Designing a minibinder against ApaG

The target is ApaG from Bacteroidota, annotated as a Co2+/Mg2+ efflux protein. Its sequence is: MQALTTHGIRIGVESDFRPGQSFPHRSQYLHVYTIHIKNYNEYPVQLISRHWDITEGDGSKKVVDGPGVVGEQPLIEPEGFHSYSSFCVLAFPLGRMSGYYTMIRLDTGEAFNVDIPAFNLVVPDLLN

The site is a surface of beta strands bordered by loops. The target's strands supply nonpolar L30, V32, F87 and V89, along with Y84, S85, S86 and positively charged R50 and K62. Its loops carry R18, Q21, F23 and the stretch from V70 to E72, while R26 sits in a helix.

The binder has 81 residues and three helices, and it starts as: HKKKSKMTSEEIVERLAELIDEMMEAVEELKKNPTEDQLIAIFILATQAEEIIEEADENGEEDEEFEEFKDKVKEIIDKIQ

The two are predicted to dock like this:
Amino acid sequence: MQALTTHGIRIGVESDFRPGQSFPHRSQYLHVYTIHIKNYNEYPVQLISRHWDITEGDGSKKVVDGPGVVGEQPLIEPEGFHSYSSFCVLAFPLGRMSGYYTMIRLDTGEAFNVDIPAFNLVVPDLLN
Amino acid sequence: HKKKSKMTSEEIVERLAELIDEMMEAVEELKKNPTEDQLIAIFILATQAEEIIEEADENGEEDEEFEEFKDKVKEIIDKIQ
Repeated sequence: MQALTTHGIRIGVESDFRPGQSFPHRSQYLHVYTIHIKNYNEYPVQLISRHWDITEGDGSKKVVDGPGVVGEQPLIEPEGFHSYSSFCVLAFPLGRMSGYYTMIRLDTGEAFNVDIPAFNLVVPDLLN
Repeated sequence: HKKKSKMTSEEIVERLAELIDEMMEAVEELKKNPTEDQLIAIFILATQAEEIIEEADENGEEDEEFEEFKDKVKEIIDKIQ
């Protein structure tokens, strides 16, 4: 698991390739990823938006920007956790994701960015 | 010829509307009960929608509702990704 801590918020990432829902002959490679968020601050925070940079195996790039995660803007109490899973579909058997969340600290209303650790999306069978 | 079926513009729009409704319902269910099975269900629906879109684009579909539904499918996928 890759992890980073920014402004007292720890982001951990796990990912896995899904061969049963991937179709290499159609350039379709499904990866599922899980994000783990821990708030180590003494104030509550709220996740407002996400930003992803996605790089395909050919070097092409895609950006995902949007409010919340899976349609929610979770409030995370001091020492609280939030976890969610989502998917990324690549056209190549290798890719990379990185990005950040924008959060606010609810006691002051101050906004800040929390780094998401970069992780590779790899088809394990092709590496054997 | 049997492996590739050409849909009319009306059939394309109707099928995409159905898939969009199913995807939106699956996203709401994922919020209530966040399981990997629900996430995979959304991906399966998205794949079906994208296959229809890809075939329609290859056939030069220009219907206005098709373009709107194509954008809606992308919006739903981007929301959960």

Everything said here about structures and binding comes from computation, and none of it is measured. The starting design has no reliably predicted position on ApaG. Each variant is made from, and compared with, the best design so far, called the baseline. Mutations always refer to the binder.

The first variant combines K31->G in helix 1 with E36->L and I40->V in helix 2, and predicted binding holds about level. Two charges disappear and a nonpolar side chain shrinks, but the binder still has no clear placement. The starting design remains the baseline.

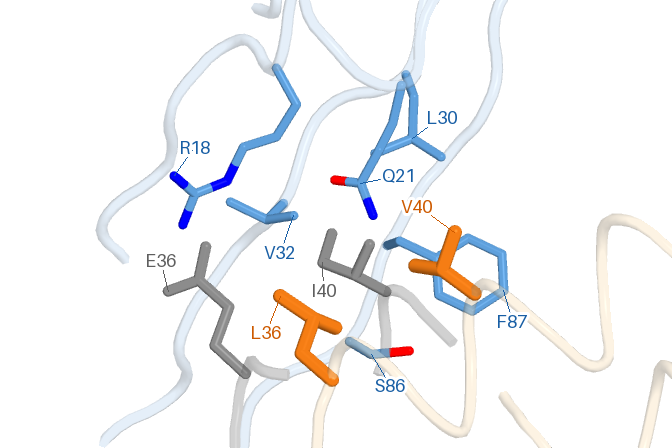
Binder mutations I40->V and E36->L, with old side chains in gray, new ones in orange, and target residues including R18, L30 and V32 in blue. Dashes in these pictures mark polar contacts in a single prediction; the description keeps to bonds found in a majority of the models.

Together, K31->M, I80->V and Q81->I seem to leave predicted affinity intact. Nonpolar replacements in helix 1 and at the C-terminus produce no convincing complex, and they are not kept.

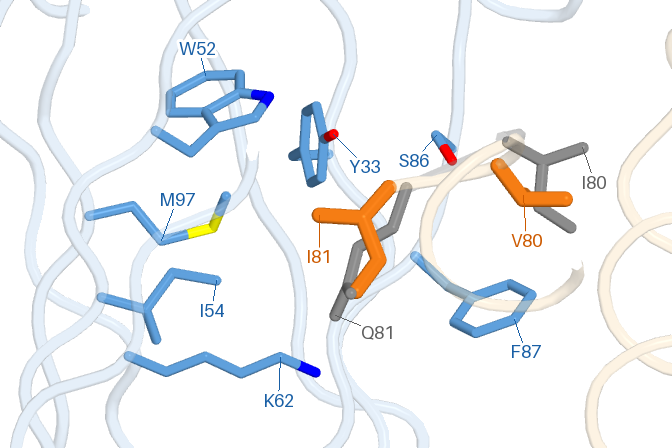
Q81->I and I80->V, with target residues including Y33, W52 and F87.

Given E36->D, L39->I, F43->H and Q81->I, the variant is expected to fall short of the baseline. Helix 2 trades a hydrophobic ring for a more polar one, which might matter, but there are no dependable contacts to explain the loss.

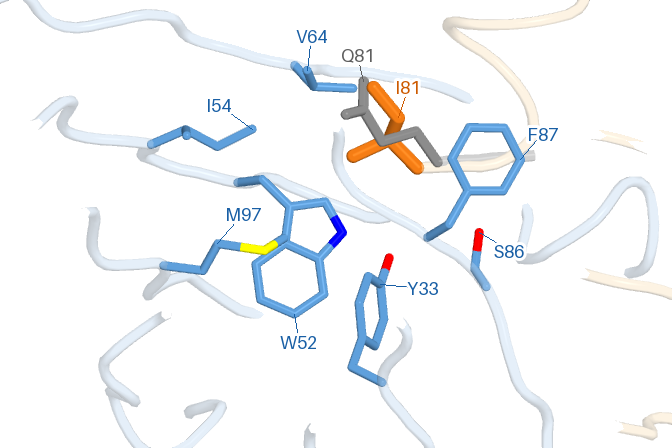
Q81->I, with target residues including W52, I54 and V64.

The reading on E36->Y, I40->F and F43->Y is a probable loss in modelled affinity. These bulky aromatic side chains on helix 2 leave the binder's position unresolved, so no single one can be blamed.

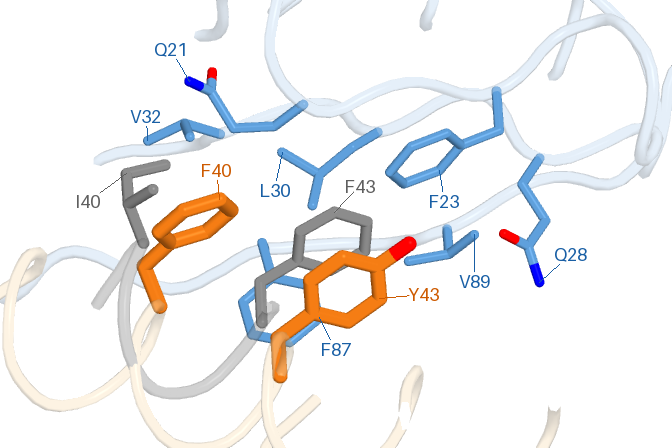
F43->Y and I40->F, with target residues including F23, L30 and V32.

Within the binder, the combination of L39->F, D78->E and Q81->N decreases predicted affinity. Each mutation keeps its broad chemical class while changing size. Again, no trustworthy interface is available to explain the result.

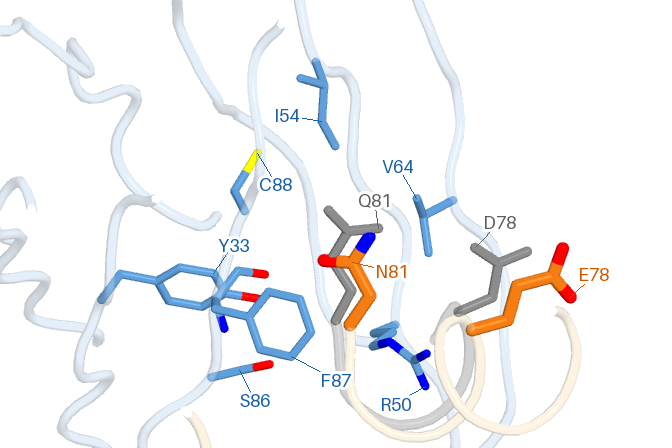
Q81->N and D78->E, with target residues including Y33, R50 and V64.

Next come L39->I, A46->G, K79->E and Q81->I, and computed binding stays about the same. Glycine generally destabilizes a helix and position 79 reverses its charge, but the placement stays uncertain and the baseline stands.

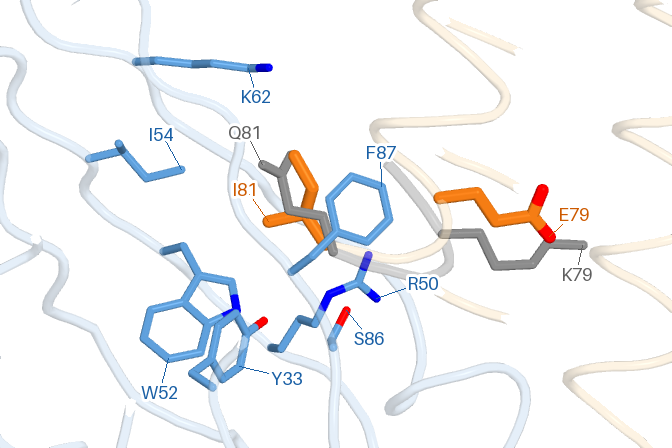
Q81->I and K79->E, with target residues including R50, W52 and K62.

The set E36->D, L39->Y, F43->Y and E51->I seems to diminish predicted affinity. Tyrosines add hydroxyl groups that are costly to bury without a partner, although with no credible complex this explanation is only a guess.

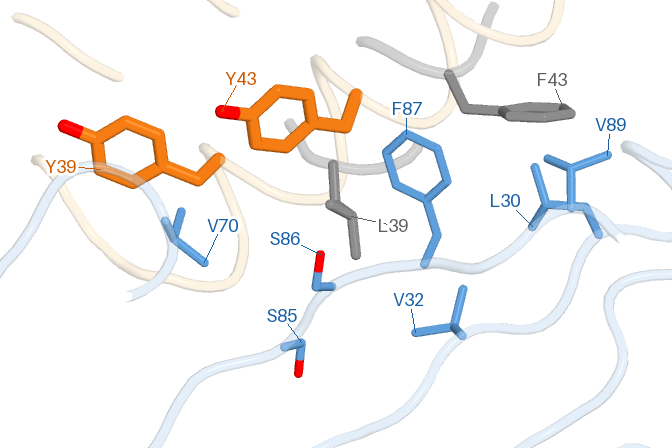
F43->Y and L39->Y, with target residues including L30, V32 and F87.

Given K31->R, L39->I and K79->Q, the variant is expected to surpass the baseline by a wide margin. The binder now takes a well-defined position. Its I39 rests against target V32, S85, S86 and F87. Its R31 lies against target V70 and E72 and hydrogen-bonds to the V70 backbone. Binder Q79, in helix 3, touches target G71 and makes a backbone-to-backbone hydrogen bond with V70.

Branched isoleucine plausibly suits the strand surface, but L39->I also appears in earlier variants that bring no gain. The credit belongs to the set, and all three mutations enter the baseline.

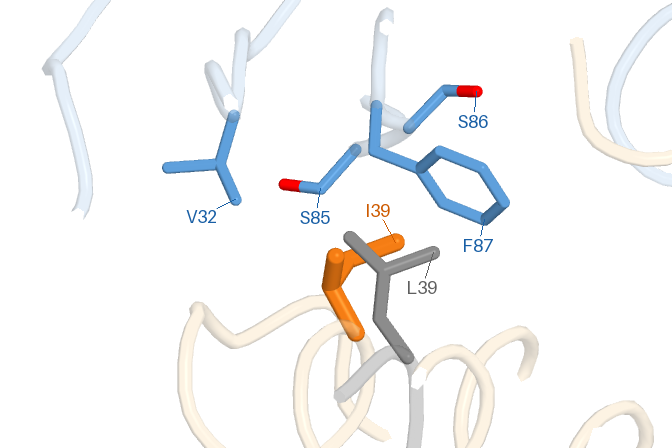
L39->I, with target V32, S85, S86 and F87.

For A17->K, P34->N, T47->V and Q81->I, the prediction is a gain in affinity. Binder N34, in the loop before helix 2, keeps proline's contact with target Y84 and adds S85, hydrogen-bonding to its backbone. Unlike proline, asparagine can donate hydrogen bonds. Binder V47 reaches target F23, a nonpolar partner that threonine does not steadily engage, and binder F43 and I44 now meet that ring too.

At the C-terminus, binder I81 keeps a backbone hydrogen bond to target R50 and exchanges contacts with Y33 and F87 for V64. Position 17 makes no lasting contact before or after. Elsewhere, binder E36 moves away from like-charged target D16 and meets R18, while binder R31 loses its hydrogen bond to V70 and its contact with E72. All four mutations are carried forward, with their separate contributions unknown.

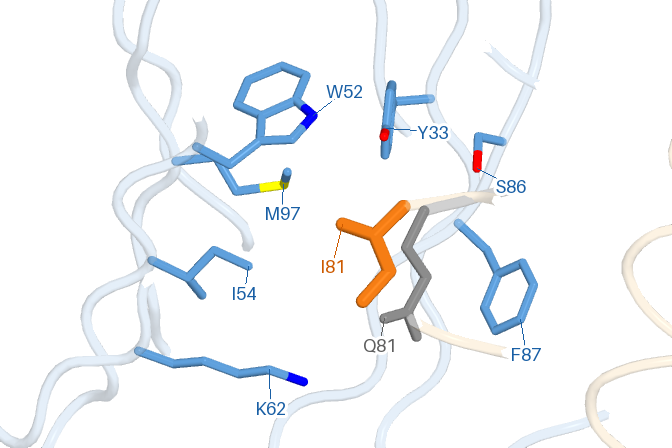
Q81->I, with target residues including Y33, I54 and F87.

On its own, the N34->D mutation sharply decreases predicted affinity. Aspartate only grazes target S83, Y84 and S85, and the hydrogen bond to the S85 backbone disappears. Farther along, binder I44 loses target F23, and binder E50 loses its hydrogen bond to target Q28. Aspartate is about the size of asparagine, but its side chain is charged and cannot donate a hydrogen bond. This suggests that the neutral amide helps seat helix 2, and N34 stays.

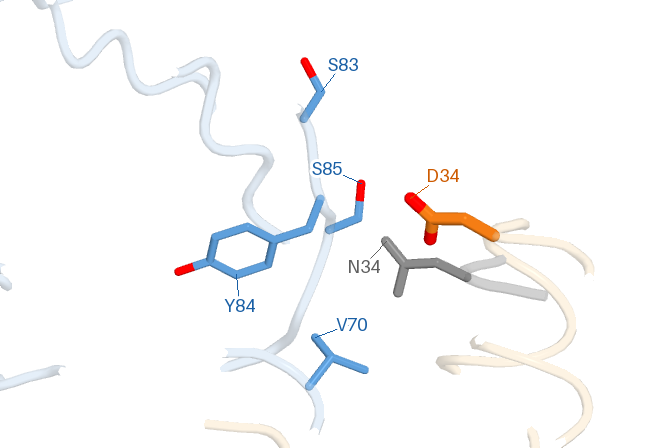
N34->D, with target V70, S83, Y84 and S85.

When the mutations are F43->L, E54->P, Q79->I and I80->F, modelled binding worsens greatly and the binder loses its defined position. In the baseline, binder F43 lies against target F23, L30 and V89, and binder E54 forms a salt bridge with target R26. The backbones of binder Q79 and I80 hydrogen-bond to target R50 and S86, respectively. Removing the ring, breaking the charge pair or putting proline in a helix could each contribute, as could the helix 3 changes.

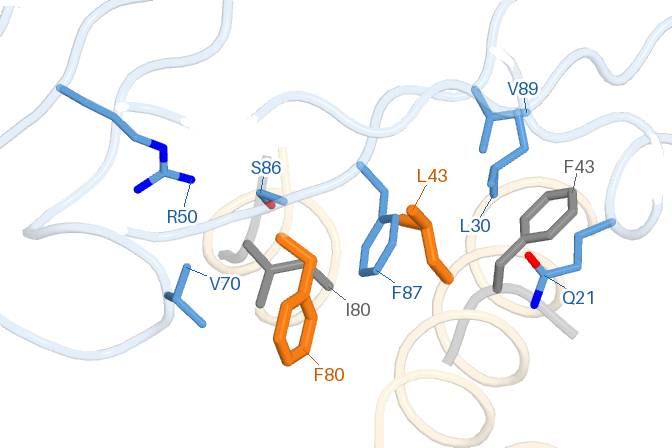
F43->L and I80->F, with target residues including L30, F87 and V89.

E58->K seems to enhance predicted affinity. Neither glutamate nor lysine at this helix 2 position makes a persistent contact with ApaG, so the contacts do not explain the gain. One possibility is that lysine eases repulsion within a very acidic stretch of the binder. K58 joins the baseline.

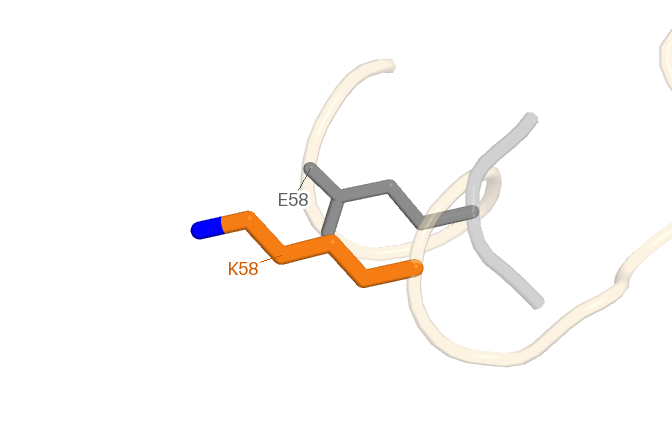
E58->K, with no target residue near enough to be drawn.

Given N34->A and E36->Q, the variant is expected to bind far less well than the baseline, and its placement becomes unreliable. Alanine removes the amide that sits against target Y84 and S85. Glutamine removes the charge of binder E36, which in the baseline touches target V32 and forms a salt bridge with R18. The result fits a preference for asparagine at 34, although either mutation could be responsible.

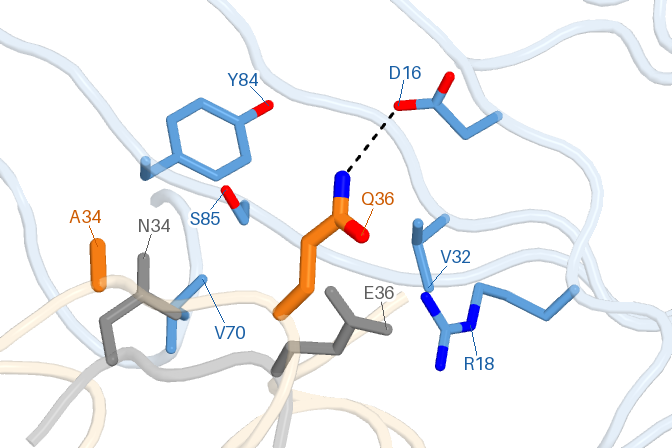
E36->Q and N34->A, with target residues including R18, Y84 and S85.

The reading on I39->M, F43->W and I80->Y is a large loss in computed affinity. Binder M39 keeps target S85, S86 and F87 but loses V32. Binder W43 gains a hydrogen bond to the backbone of target Q21 but gives up F23. Binder Y80 retains the old contacts and adds target V70, while binder R31 loses V70 and binder V47 loses target R26. The longer or bulkier side chains may disturb a close fit, at a cost that their new contacts cannot repay.

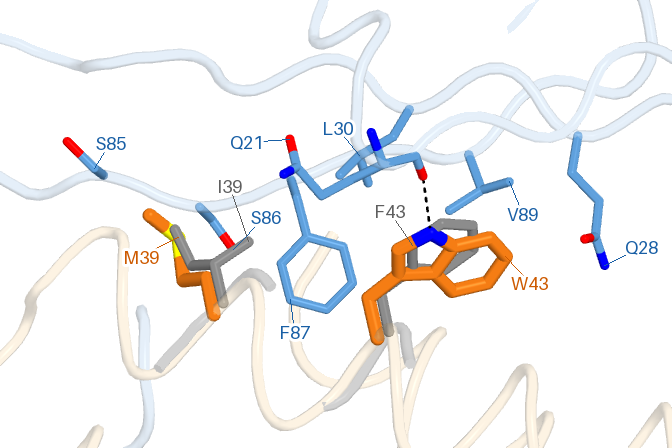
F43->W and I39->M, with target residues including Q21, L30 and F87.

Within helix 1, the pair L30->A and R31->D does not appreciably alter predicted affinity. Alanine barely reaches target V70, against which leucine rests. Aspartate keeps target G71, loses V70 and brings a negative charge near target E72. Helix 2 also adjusts: binder I40 gains target L30 and V32, while binder E36 and I39 lose their packing against R18 and V32, respectively. These shifts may cancel, or helix 1 may contribute little at this stage. The baseline is unchanged.

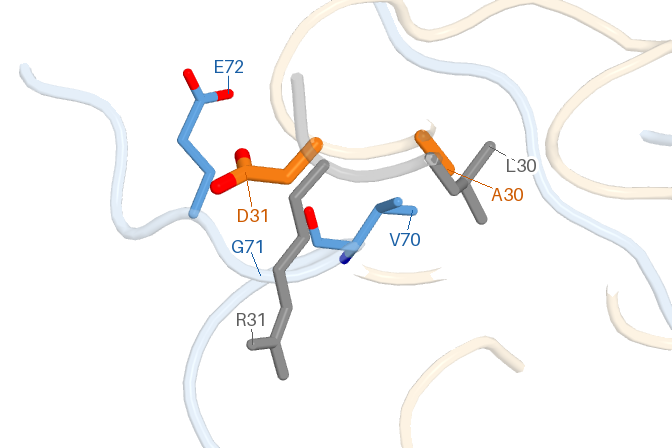
R31->D and L30->A, with target V70, G71 and E72.

With I44->Y and E51->L, both in helix 2, predicted binding improves. Binder Y44 keeps isoleucine's contact with target F23 and extends to Q21. Binder L51 settles against target R26, which glutamate only brushes. Arginine has a hydrocarbon stem as well as a charged tip, so a leucine can plausibly serve it better than a poorly placed acid. The gain comes even though binder R31 loses target V70 and binder V47 loses R26. Both mutations are kept and share the credit.

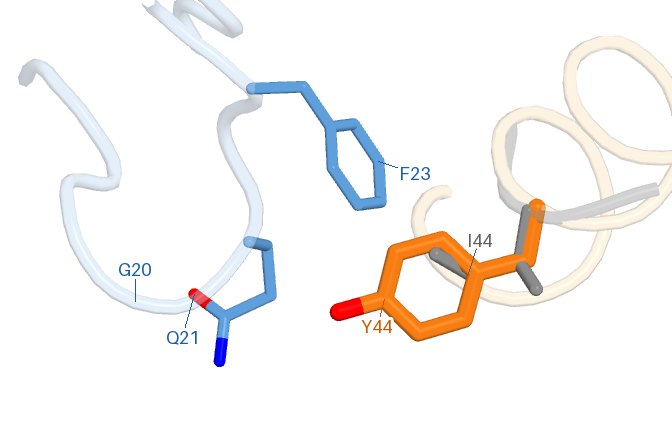
I44->Y, with target G20, Q21 and F23.

This variant is the best overall, with a confidently modelled interface and far better predicted binding than the start. It carries A17->K, K31->R, P34->N, L39->I, I44->Y, T47->V, E51->L, E58->K, K79->Q and Q81->I. Its sequence is: HKKKSKMTSEEIVERLKELIDEMMEAVEELRKNNTEDQIIAIFYLAVQAELIIEEADKNGEEDEEFEEFKDKVKEIIDQII

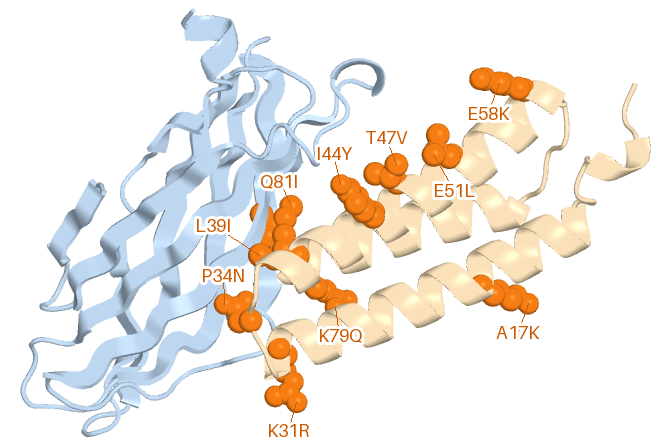
The final complex, with the target in pale blue, the binder in pale orange and the side chains that differ from the start as orange spheres.

The predictions favor a closely fitted, largely nonpolar face on helix 2. Binder I39 covers target V32 and F87, binder F43 covers target L30 and V89, and binder F43, Y44 and V47 gather around target F23. Acidic residues flank this face, with binder E36 pairing with target R18, and binder E50 and E54 with target R26, beside the binder's L51. In the preceding loop, the neutral amide of N34 is the clearest single preference at the interface. Away from it, lysine is favored over glutamate at 58.

The binder's C-terminus forms a second anchor. Residues 78 to 81 offer backbone hydrogen bonds to target R50 and S86, and binder D78 pairs with target K62. Binder isoleucines 77 and 80 meet target F87, and I81 meets target V64. Binder positions 30 and 31 appear more tolerant once the interface is established.

The predictions argue against aspartate at 34. With less certainty, because the mutations come in groups, they also discourage alanine at 34, longer or aromatic side chains at 39, replacing F43, neutralizing E36 and putting proline in place of E54.